# Fitting an antibody to the surface of RimI

How can an antibody grip a surface that mixes acidic side chains, small polar groups and hydrophobic patches? This site on RimI, the ribosomal protein S18 acetylase from Gammaproteobacteria, spreads all of these across helices and loops. A binder has to cover nonpolar atoms while giving partners to the polar groups it shields from water.

Target sequence: MKIKTITADETLSLRSQVLRSDKPLSQCVFEGDESATTRHFGAVDETGSIAGIVSVYLNDNPLLKQTNTYQIRAMATASNYRGKGLGNALLNAAECYAKSQGAKLIWANARSTAIGFYTQSGYSLASKEFIIPDIGPHFLVTKVL

Starting antibody Fv: VH: QVQLQESGPGLVKPSETLSLTCTVSGFSIINQFIHWVRQAPGKGLEWLGVINASGSRSYNTPFTSRLTISVDTSKNQFSLKLSSVTAADTAVYYCARLKSASLGHWGQGTLVTVSS VL: EIVLTQSPDFQSVTPKEKVTITCRASQSVSKWFHWYQQKPDQSPKLLIKHVSTLESGIPSRFSGSGSGTDFTLTINSLEAEDAATYYCQQSYSQIWTFGQGTKLEIK

The two are predicted to dock like this:
């Protein structure tokens, strides 16, 4: 299993299956997916199958006083690969990319159920819990690069 | 470079099954969405359905009982079968690759004529 | 099903004219709206994606506009090579649909 740069279109199968099940494909495409500053990563096996994904966007959050920040979105792992370290490897690839682009801060709107994963990866909570309609409770998490 | 090429028999008898293949080159189909669209002579474009390599598929409503779209990853091919054909199924059949929620790459199309 | 209705069905035009084609959706399709060009005996070709973004290699005389249910394709200075049939298309819903087509001919 190797972490590779993938295209925005190559993220859509897992985005649909894991993050936006039973929704039209139009709801699996995110703003900025085709931007030159955006990068997509996949955990790819020997057959070319993608078992995990993450996307990272140059995007500032008005709740954070830092500019030139990168946002992590669409972190997903196929259910049969959960607990095998793919999330950490994908997260590290996104962080390395953002750092290589000169960013000092990376952030995500993390699902409340994923807070343990992010805090073990060196992220800090930067908000109270909030609800994203139709998705559920989240926290803003940040990491200094 | 991504290329799509449709192939099939050209002529099919009424009541039989129309079978087409879309061969993709330049990428593995494992991570692709392929759509099928047809165009009857002198008519507009009609969307038939879509499949991805995970086997997820959607068919346009009039075709749900007759249409099967499938994938063979070992051959880098997508396939379409349309059963119980009539003259109304005479058309040019296209496969097209998804790009940014639109159809950015199209095959050349293959004409299928349904005639006795 | 989301129905797309184009206007006009047919237009005979002179080179260098400004041409406008409209497409109305039976319900909102947000930005998941695209235009295709099909020349005689050729495959359709993506012209404009997401309402207004020109596909690579498409001349700047083509532009798209609109939102929600009402969309417009504009050719600002028609060239002879633009004689073709134009289709609008939505990718908003699970079932994708095309408009009926607008044929442009050169006078």
């Amino acid at each position: 299993m190797k972490i590779k740069t993938i295209t925005a279109d190559e993220t859509l199968s897992l985005r649909s299956q894991v993050l936006r099940s039973d929704k039209p494909l139009s709801q699996c495409v995110f703003e900025g997916d085709e931007s030159a500053t955006t990068r997509h990563f996949g955990a790819v096996d020997e057959t070319g199958s993608i078992a995990g994904i993450v996307s990272v966007y140059l995007n500032d959050n008005p709740l954070l006083k830092q500019t030139n920040t990168y946002q992590i979105r669409a972190m997903a792992t196929a259910s049969n690969y959960r607990g095998k370290g793919l999330g950490n490897a994908l997260l590290n690839a996104a962080e390395c990319y953002a750092k290589s682009q000169g960013a000092k801060l990376i952030w995500a709107n993390a699902r409340s159920t994923a807070i343990g994963f992010y805090t073990q990866s060196g992220y800090s909570l930067a908000s109270k819990e909030f609800i994203i309609p139709d998705i559920g409770p989240h926290f803003l998490v940040t990491k200094v690069l | 470079q991504v290329q799509l090429q449709e192939s099939g028999p050209g002529l099919v008898k009424p009541s039989e099954t129309l079978s087409l293949t879309c061969t993709v080159s330049g990428f593995s189909i494992i991570n692709q969405f392929i759509h099928w669209v047809r165009q009857a002579p002198g008519k507009g474009l009609e969307w038939l359905g879509v499949i991805n390599a995970s086997g997820s598929r959607s068919y346009n409503t009039p075709f749900t009982s007759r249409l099967t779209i499938s994938v063979d990853t070992s051959k880098n091919q997508f396939s379409l079968k349309l059963s119980s054909v009539t003259a109304a199924d005479t058309a040019v059949y296209y496969c097209a690759r998804l790009k940014s929620a639109s159809l950015g790459h199209w095959g050349q199309g293959t004409l299928v004529t349904v005639s006795s | 099903e989301i129905v797309l209705t184009q206007s006009p069905d047919f237009q005979s035009v002179t080179p260098k004219e400004k041409v406008t084609i409209t497409c109305r959706a039976s319900q909102s399709v947000s930005k998941w709206f695209h235009w295709y060009q099909q020349k005689p005996d050729q495959s359709p070709k993506l012209l404009i994606k997401h309402v207004s973004t020109l596909e690579s290699g498409i001349p700047s005389r083509f532009s798209g506009s609109g939102s929600g249910t009402d969309f417009t394709l504009t050719i600002n200075s028609l060239e002879a090579e633009d004689a073709a049939t134009y289709y609008c298309q939505q990718s908003y819903s699970q079932i994708w649909t095309f408009g009926q087509g607008t044929k442009l001919e050169i006078k």

Numbering runs sequentially along each chain. Antibody residues are marked heavy or light, and the rest belong to RimI. The structures and binding effects here are computed rather than measured, so they are plausible estimates at best.

## 1. Heavy A101R / light Y92N

What happens with arginine in CDR-H3 and asparagine in CDR-L3?

Prediction: The pair is predicted to impair binding severely. In the parent sequence, meaning the best design so far, heavy A101 grazes V29 and light Y92 hydrogen-bonds to S26 through its backbone. The variant cannot be placed reliably. A charge beside hydrophobic V29 may be costly, but neither substitution is tested alone.

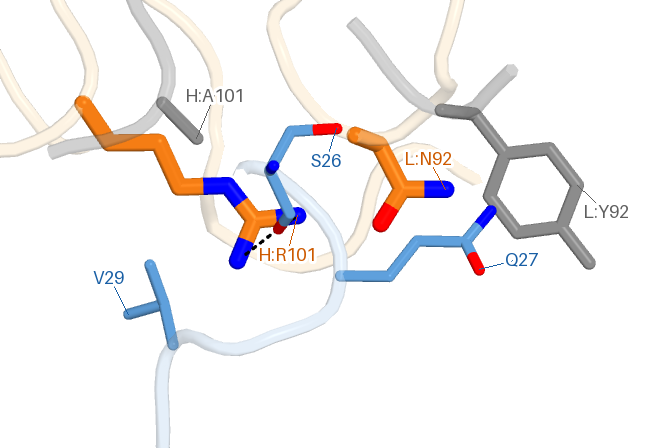
Heavy A101R / light Y92N near S26, Q27 and V29, with old side chains gray, new ones orange and target residues blue. These views use one predicted model apiece and draw its polar contacts as dashes; some don't hold up in repeat predictions, and the text doesn't count them.

## 2. Heavy N52D / light W32F

How does an acid in CDR-H2 combine with a smaller ring in CDR-L1?

Prediction: This variant scores far below the parent sequence. Heavy N52 originally brushes S13, while light W32 rests against S26 and V29. With no dependable structure for the new complex, either the added charge or the reduced ring could be responsible.

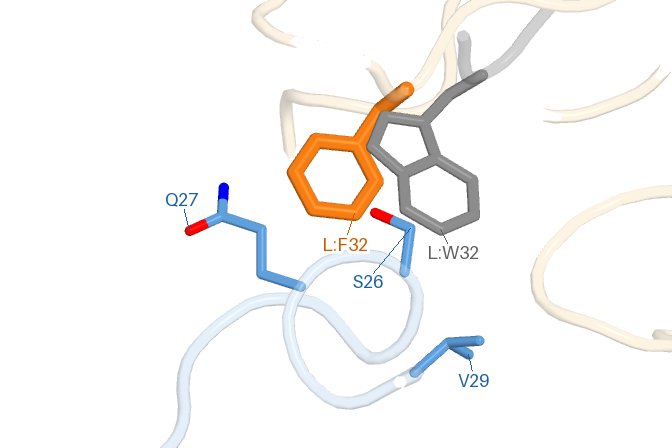
Light W32F beside S26, Q27 and V29.

## 3. Heavy K99R

Does it matter which basic residue occupies this CDR-H3 position?

Prediction: The substitution is predicted to be harmless, with no real gain, and lysine stays. Arginine turns a marginal contact with D9 into a salt bridge. The cost of pulling water from both charges may offset their attraction.

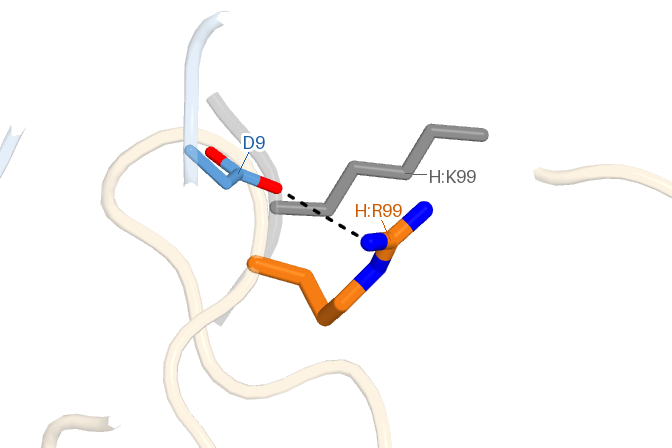
Heavy K99R next to D9.

## 4. Light Q94K

What does lysine do in place of this CDR-L3 glutamine?

Prediction: It is predicted to improve binding, and it enters the parent sequence. Glutamine lies against P24, whereas lysine runs along D22, K23 and P24 and hydrogen-bonds to the D22 backbone. Its long chain and terminal amine plausibly suit this loop. Elsewhere, heavy S54 gains a hydrogen bond to Q17.

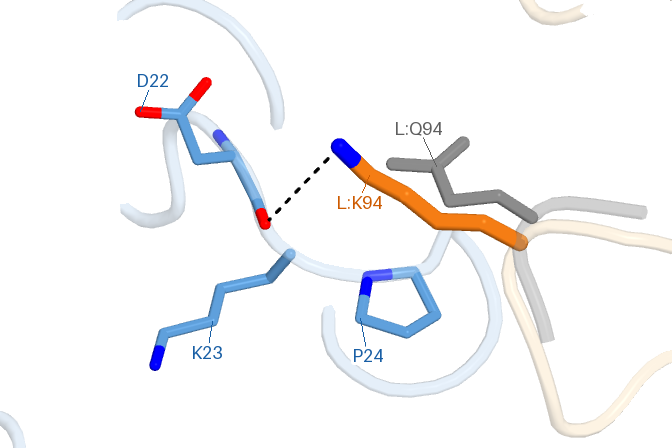
Light Q94K alongside D22, K23 and P24.

## 5. Heavy F33Y

What follows from adding a hydroxyl to this CDR-H1 ring?

Prediction: The variant scores level with the parent sequence, which keeps phenylalanine. Either ring sits against L12, S13 and L25, suggesting that the ring itself does the work. The hydrogen bond from heavy S54 to Q17 disappears without evident cost.

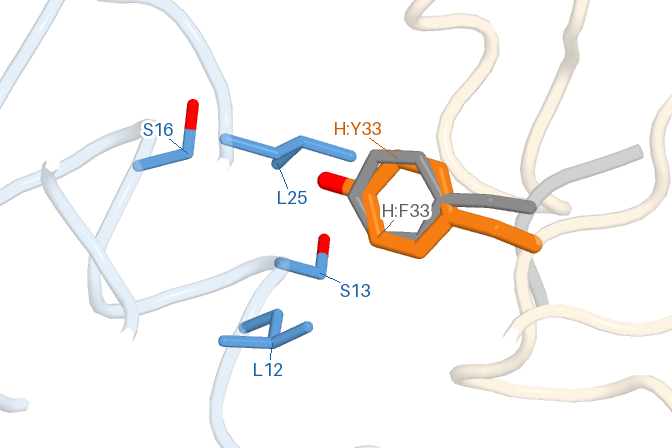
Heavy F33Y among L12, S13, S16 and L25.

## 6. Heavy S100D

How does aspartate compare with serine in CDR-H3?

Prediction: It is predicted to destabilize the complex greatly. Serine hydrogen-bonds to D9 through its backbone and to E34 through its hydroxyl. The variant's placement is uncertain, but aspartate probably fails by replacing a donor with negative charge between acidic neighbors.

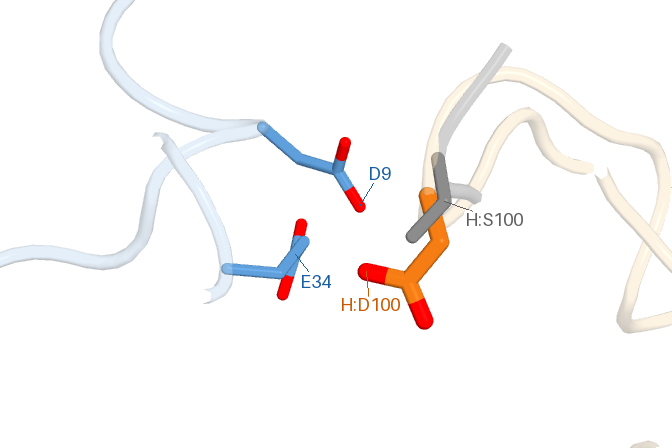
Heavy S100D laid onto the parent sequence's pose, near D9 and E34.

## 7. Heavy F33V

What if valine replaces the CDR-H1 phenylalanine?

Prediction: The result is a far poorer predicted binder. The ring covers L12, S13 and L25, and no trustworthy arrangement emerges without it. Since tyrosine is tolerated, valine presumably lacks the reach and flat face needed here.

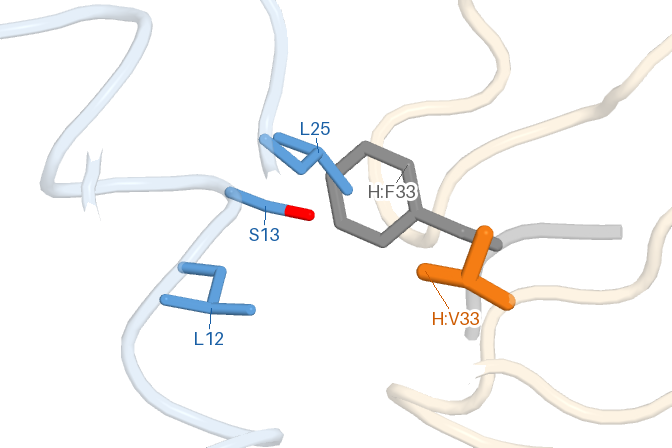
Heavy F33V with L12, S13 and L25.

## 8. Heavy K99R

How does this arginine fare now that light K94 is present?

Prediction: Binding is again predicted to be about unchanged, so heavy K99 remains. Where lysine only skims D9, arginine forms salt bridges with D9 and E34. Extra ion pairs in a model need not bring a net benefit.

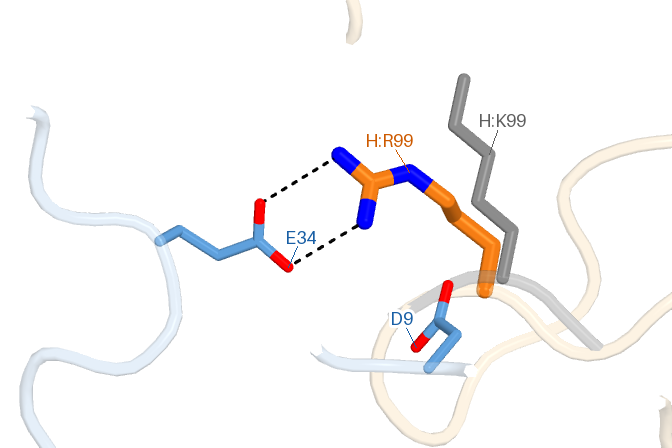
Heavy K99R near D9 and E34.

## 9. Heavy N52S / light K94L

What comes of serine in CDR-H2 together with leucine in CDR-L3?

Prediction: The combination is predicted to be very harmful. No reliable complex is available to inspect. Leucine cannot donate the hydrogen bond that light K94 gives the D22 backbone, but shortening heavy N52 beside S13 could also contribute.

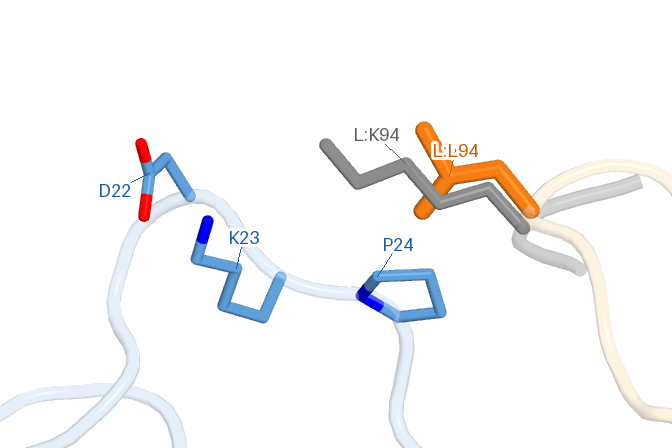
Light K94L beside D22, K23 and P24.

## 10. Light W32F / light Y92D

What is the effect of changing both of these aromatic residues?

Prediction: The pair is predicted to be neutral and is not carried forward. Light F32 still lies against S26 and V29, and light D92 keeps the backbone hydrogen bond to S26. Heavy N52 gains a hydrogen bond to S13, and light K49 a salt bridge with E34. This tolerance casts suspicion on heavy A101R and heavy N52D in variants 1 and 2, without proving either responsible.

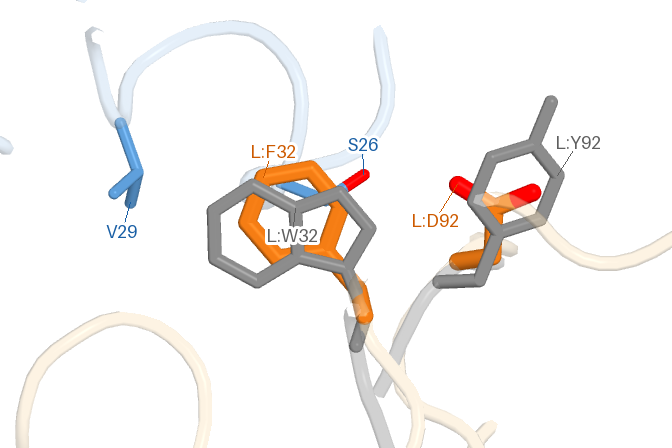
Light W32F / light Y92D near S26 and V29.

## 11. Heavy A101M

How does methionine behave in place of this CDR-H3 alanine?

Prediction: It is predicted to stabilize the complex greatly and joins the parent sequence. Alanine scarcely reaches V29, while methionine settles against L25, S26 and V29. A flexible, uncharged chain probably buries this largely hydrophobic patch without the penalty arginine would pay. Heavy N52 also gains a hydrogen bond to S13.

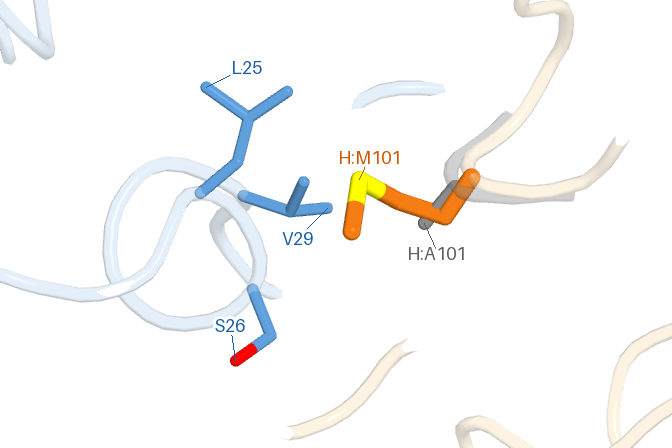
Heavy A101M with L25, S26 and V29.

## 12. Heavy N31I

What happens when this CDR-H1 amide becomes a hydrocarbon?

Prediction: The variant scores about the same, and asparagine is retained. Heavy N31 touches I50 and hydrogen-bonds to the backbones of G48 and I50, whereas isoleucine makes no lasting contact. Its neighbors may compensate: heavy I29 now meets E10 and I50, and heavy I30 forms a backbone-to-backbone hydrogen bond with G48.

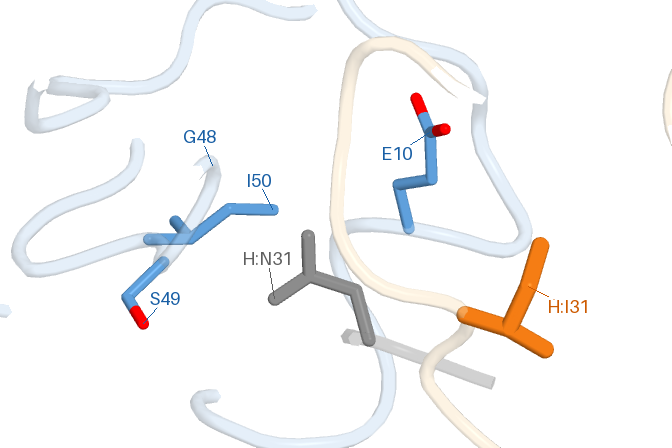
Heavy N31I near E10, G48, S49 and I50.

## 13. Heavy I34W / heavy S56I

What do bulkier side chains in CDR-H1 and CDR-H2 bring?

Prediction: This is a better predicted binder, and both substitutions pass into the parent sequence. Heavy S56 has no consistent contact, but isoleucine leans against S13 and Q17, and heavy S54 gains a hydrogen bond to S13. Neither residue at heavy position 34 steadily touches RimI. Added coverage of the helix is a likely explanation, although tryptophan could help indirectly.

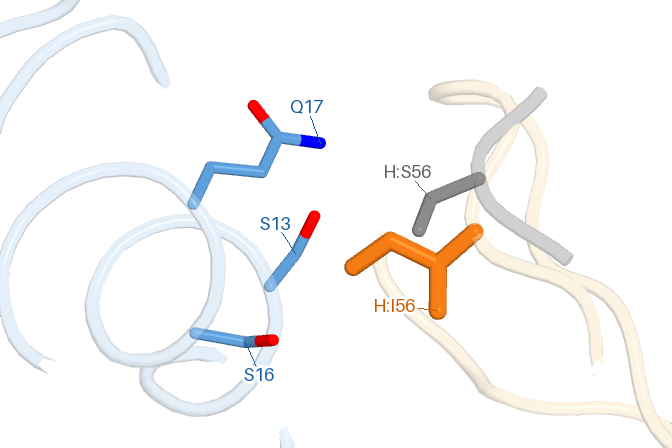
Heavy S56I beside S13, S16 and Q17.

## 14. Heavy N31D / light K94Q

How does aspartate in CDR-H1 combine with a return to glutamine in CDR-L3?

Prediction: The pair is predicted to impair binding and is dropped. Heavy D31 keeps its contact and hydrogen bond with I50 but loses the bond to G48. Light Q94 loses D22 and only grazes K23 and P24. Variant 4 suggests that removing lysine accounts for at least part of the decline.

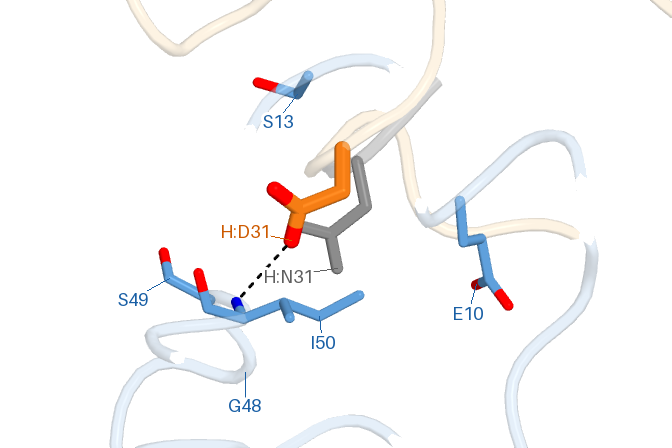
Heavy N31D near E10, S13, G48, S49 and I50.

## Which design comes out on top?

Variant 13 is the best overall, carrying light Q94K and heavy I34W/S56I/A101M. It is a far better predicted binder than the start, with a confidently modelled interface.

Final sequence: VH: QVQLQESGPGLVKPSETLSLTCTVSGFSIINQFWHWVRQAPGKGLEWLGVINASGIRSYNTPFTSRLTISVDTSKNQFSLKLSSVTAADTAVYYCARLKSMSLGHWGQGTLVTVSS VL: EIVLTQSPDFQSVTPKEKVTITCRASQSVSKWFHWYQQKPDQSPKLLIKHVSTLESGIPSRFSGSGSGTDFTLTINSLEAEDAATYYCQQSYSKIWTFGQGTKLEIK

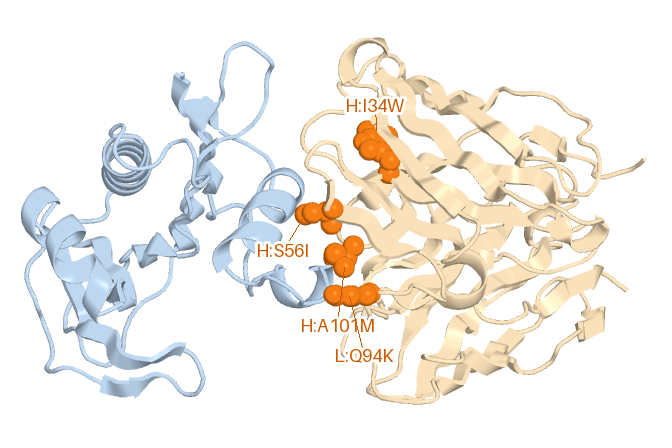
The whole final complex, with RimI pale blue, the antibody pale orange and side chains that differ from the start as orange spheres.

## What does this target want from a binder?

The predictions favor hydrophobic coverage of L12, L25 and V29, with an aromatic ring at heavy 33 and a long, uncharged side chain such as methionine at heavy 101. Light 32 adds a ring against S26 and V29. Isoleucine at heavy 56, tested only with heavy W34, extends coverage along the helix.

Among the polar contacts, they favor a neutral donor such as serine at heavy 100 for E34, and lysine at light 94 for the D22 backbone. Heavy N52 is prudent to keep, though it is never changed alone. Heavy 31, heavy 99 and light 92 appear more forgiving.

The predictions argue against an acid beside D9 and E34 and against a small side chain at heavy 33. Less certainly, they disfavor charge at heavy 101 and leucine at light 94.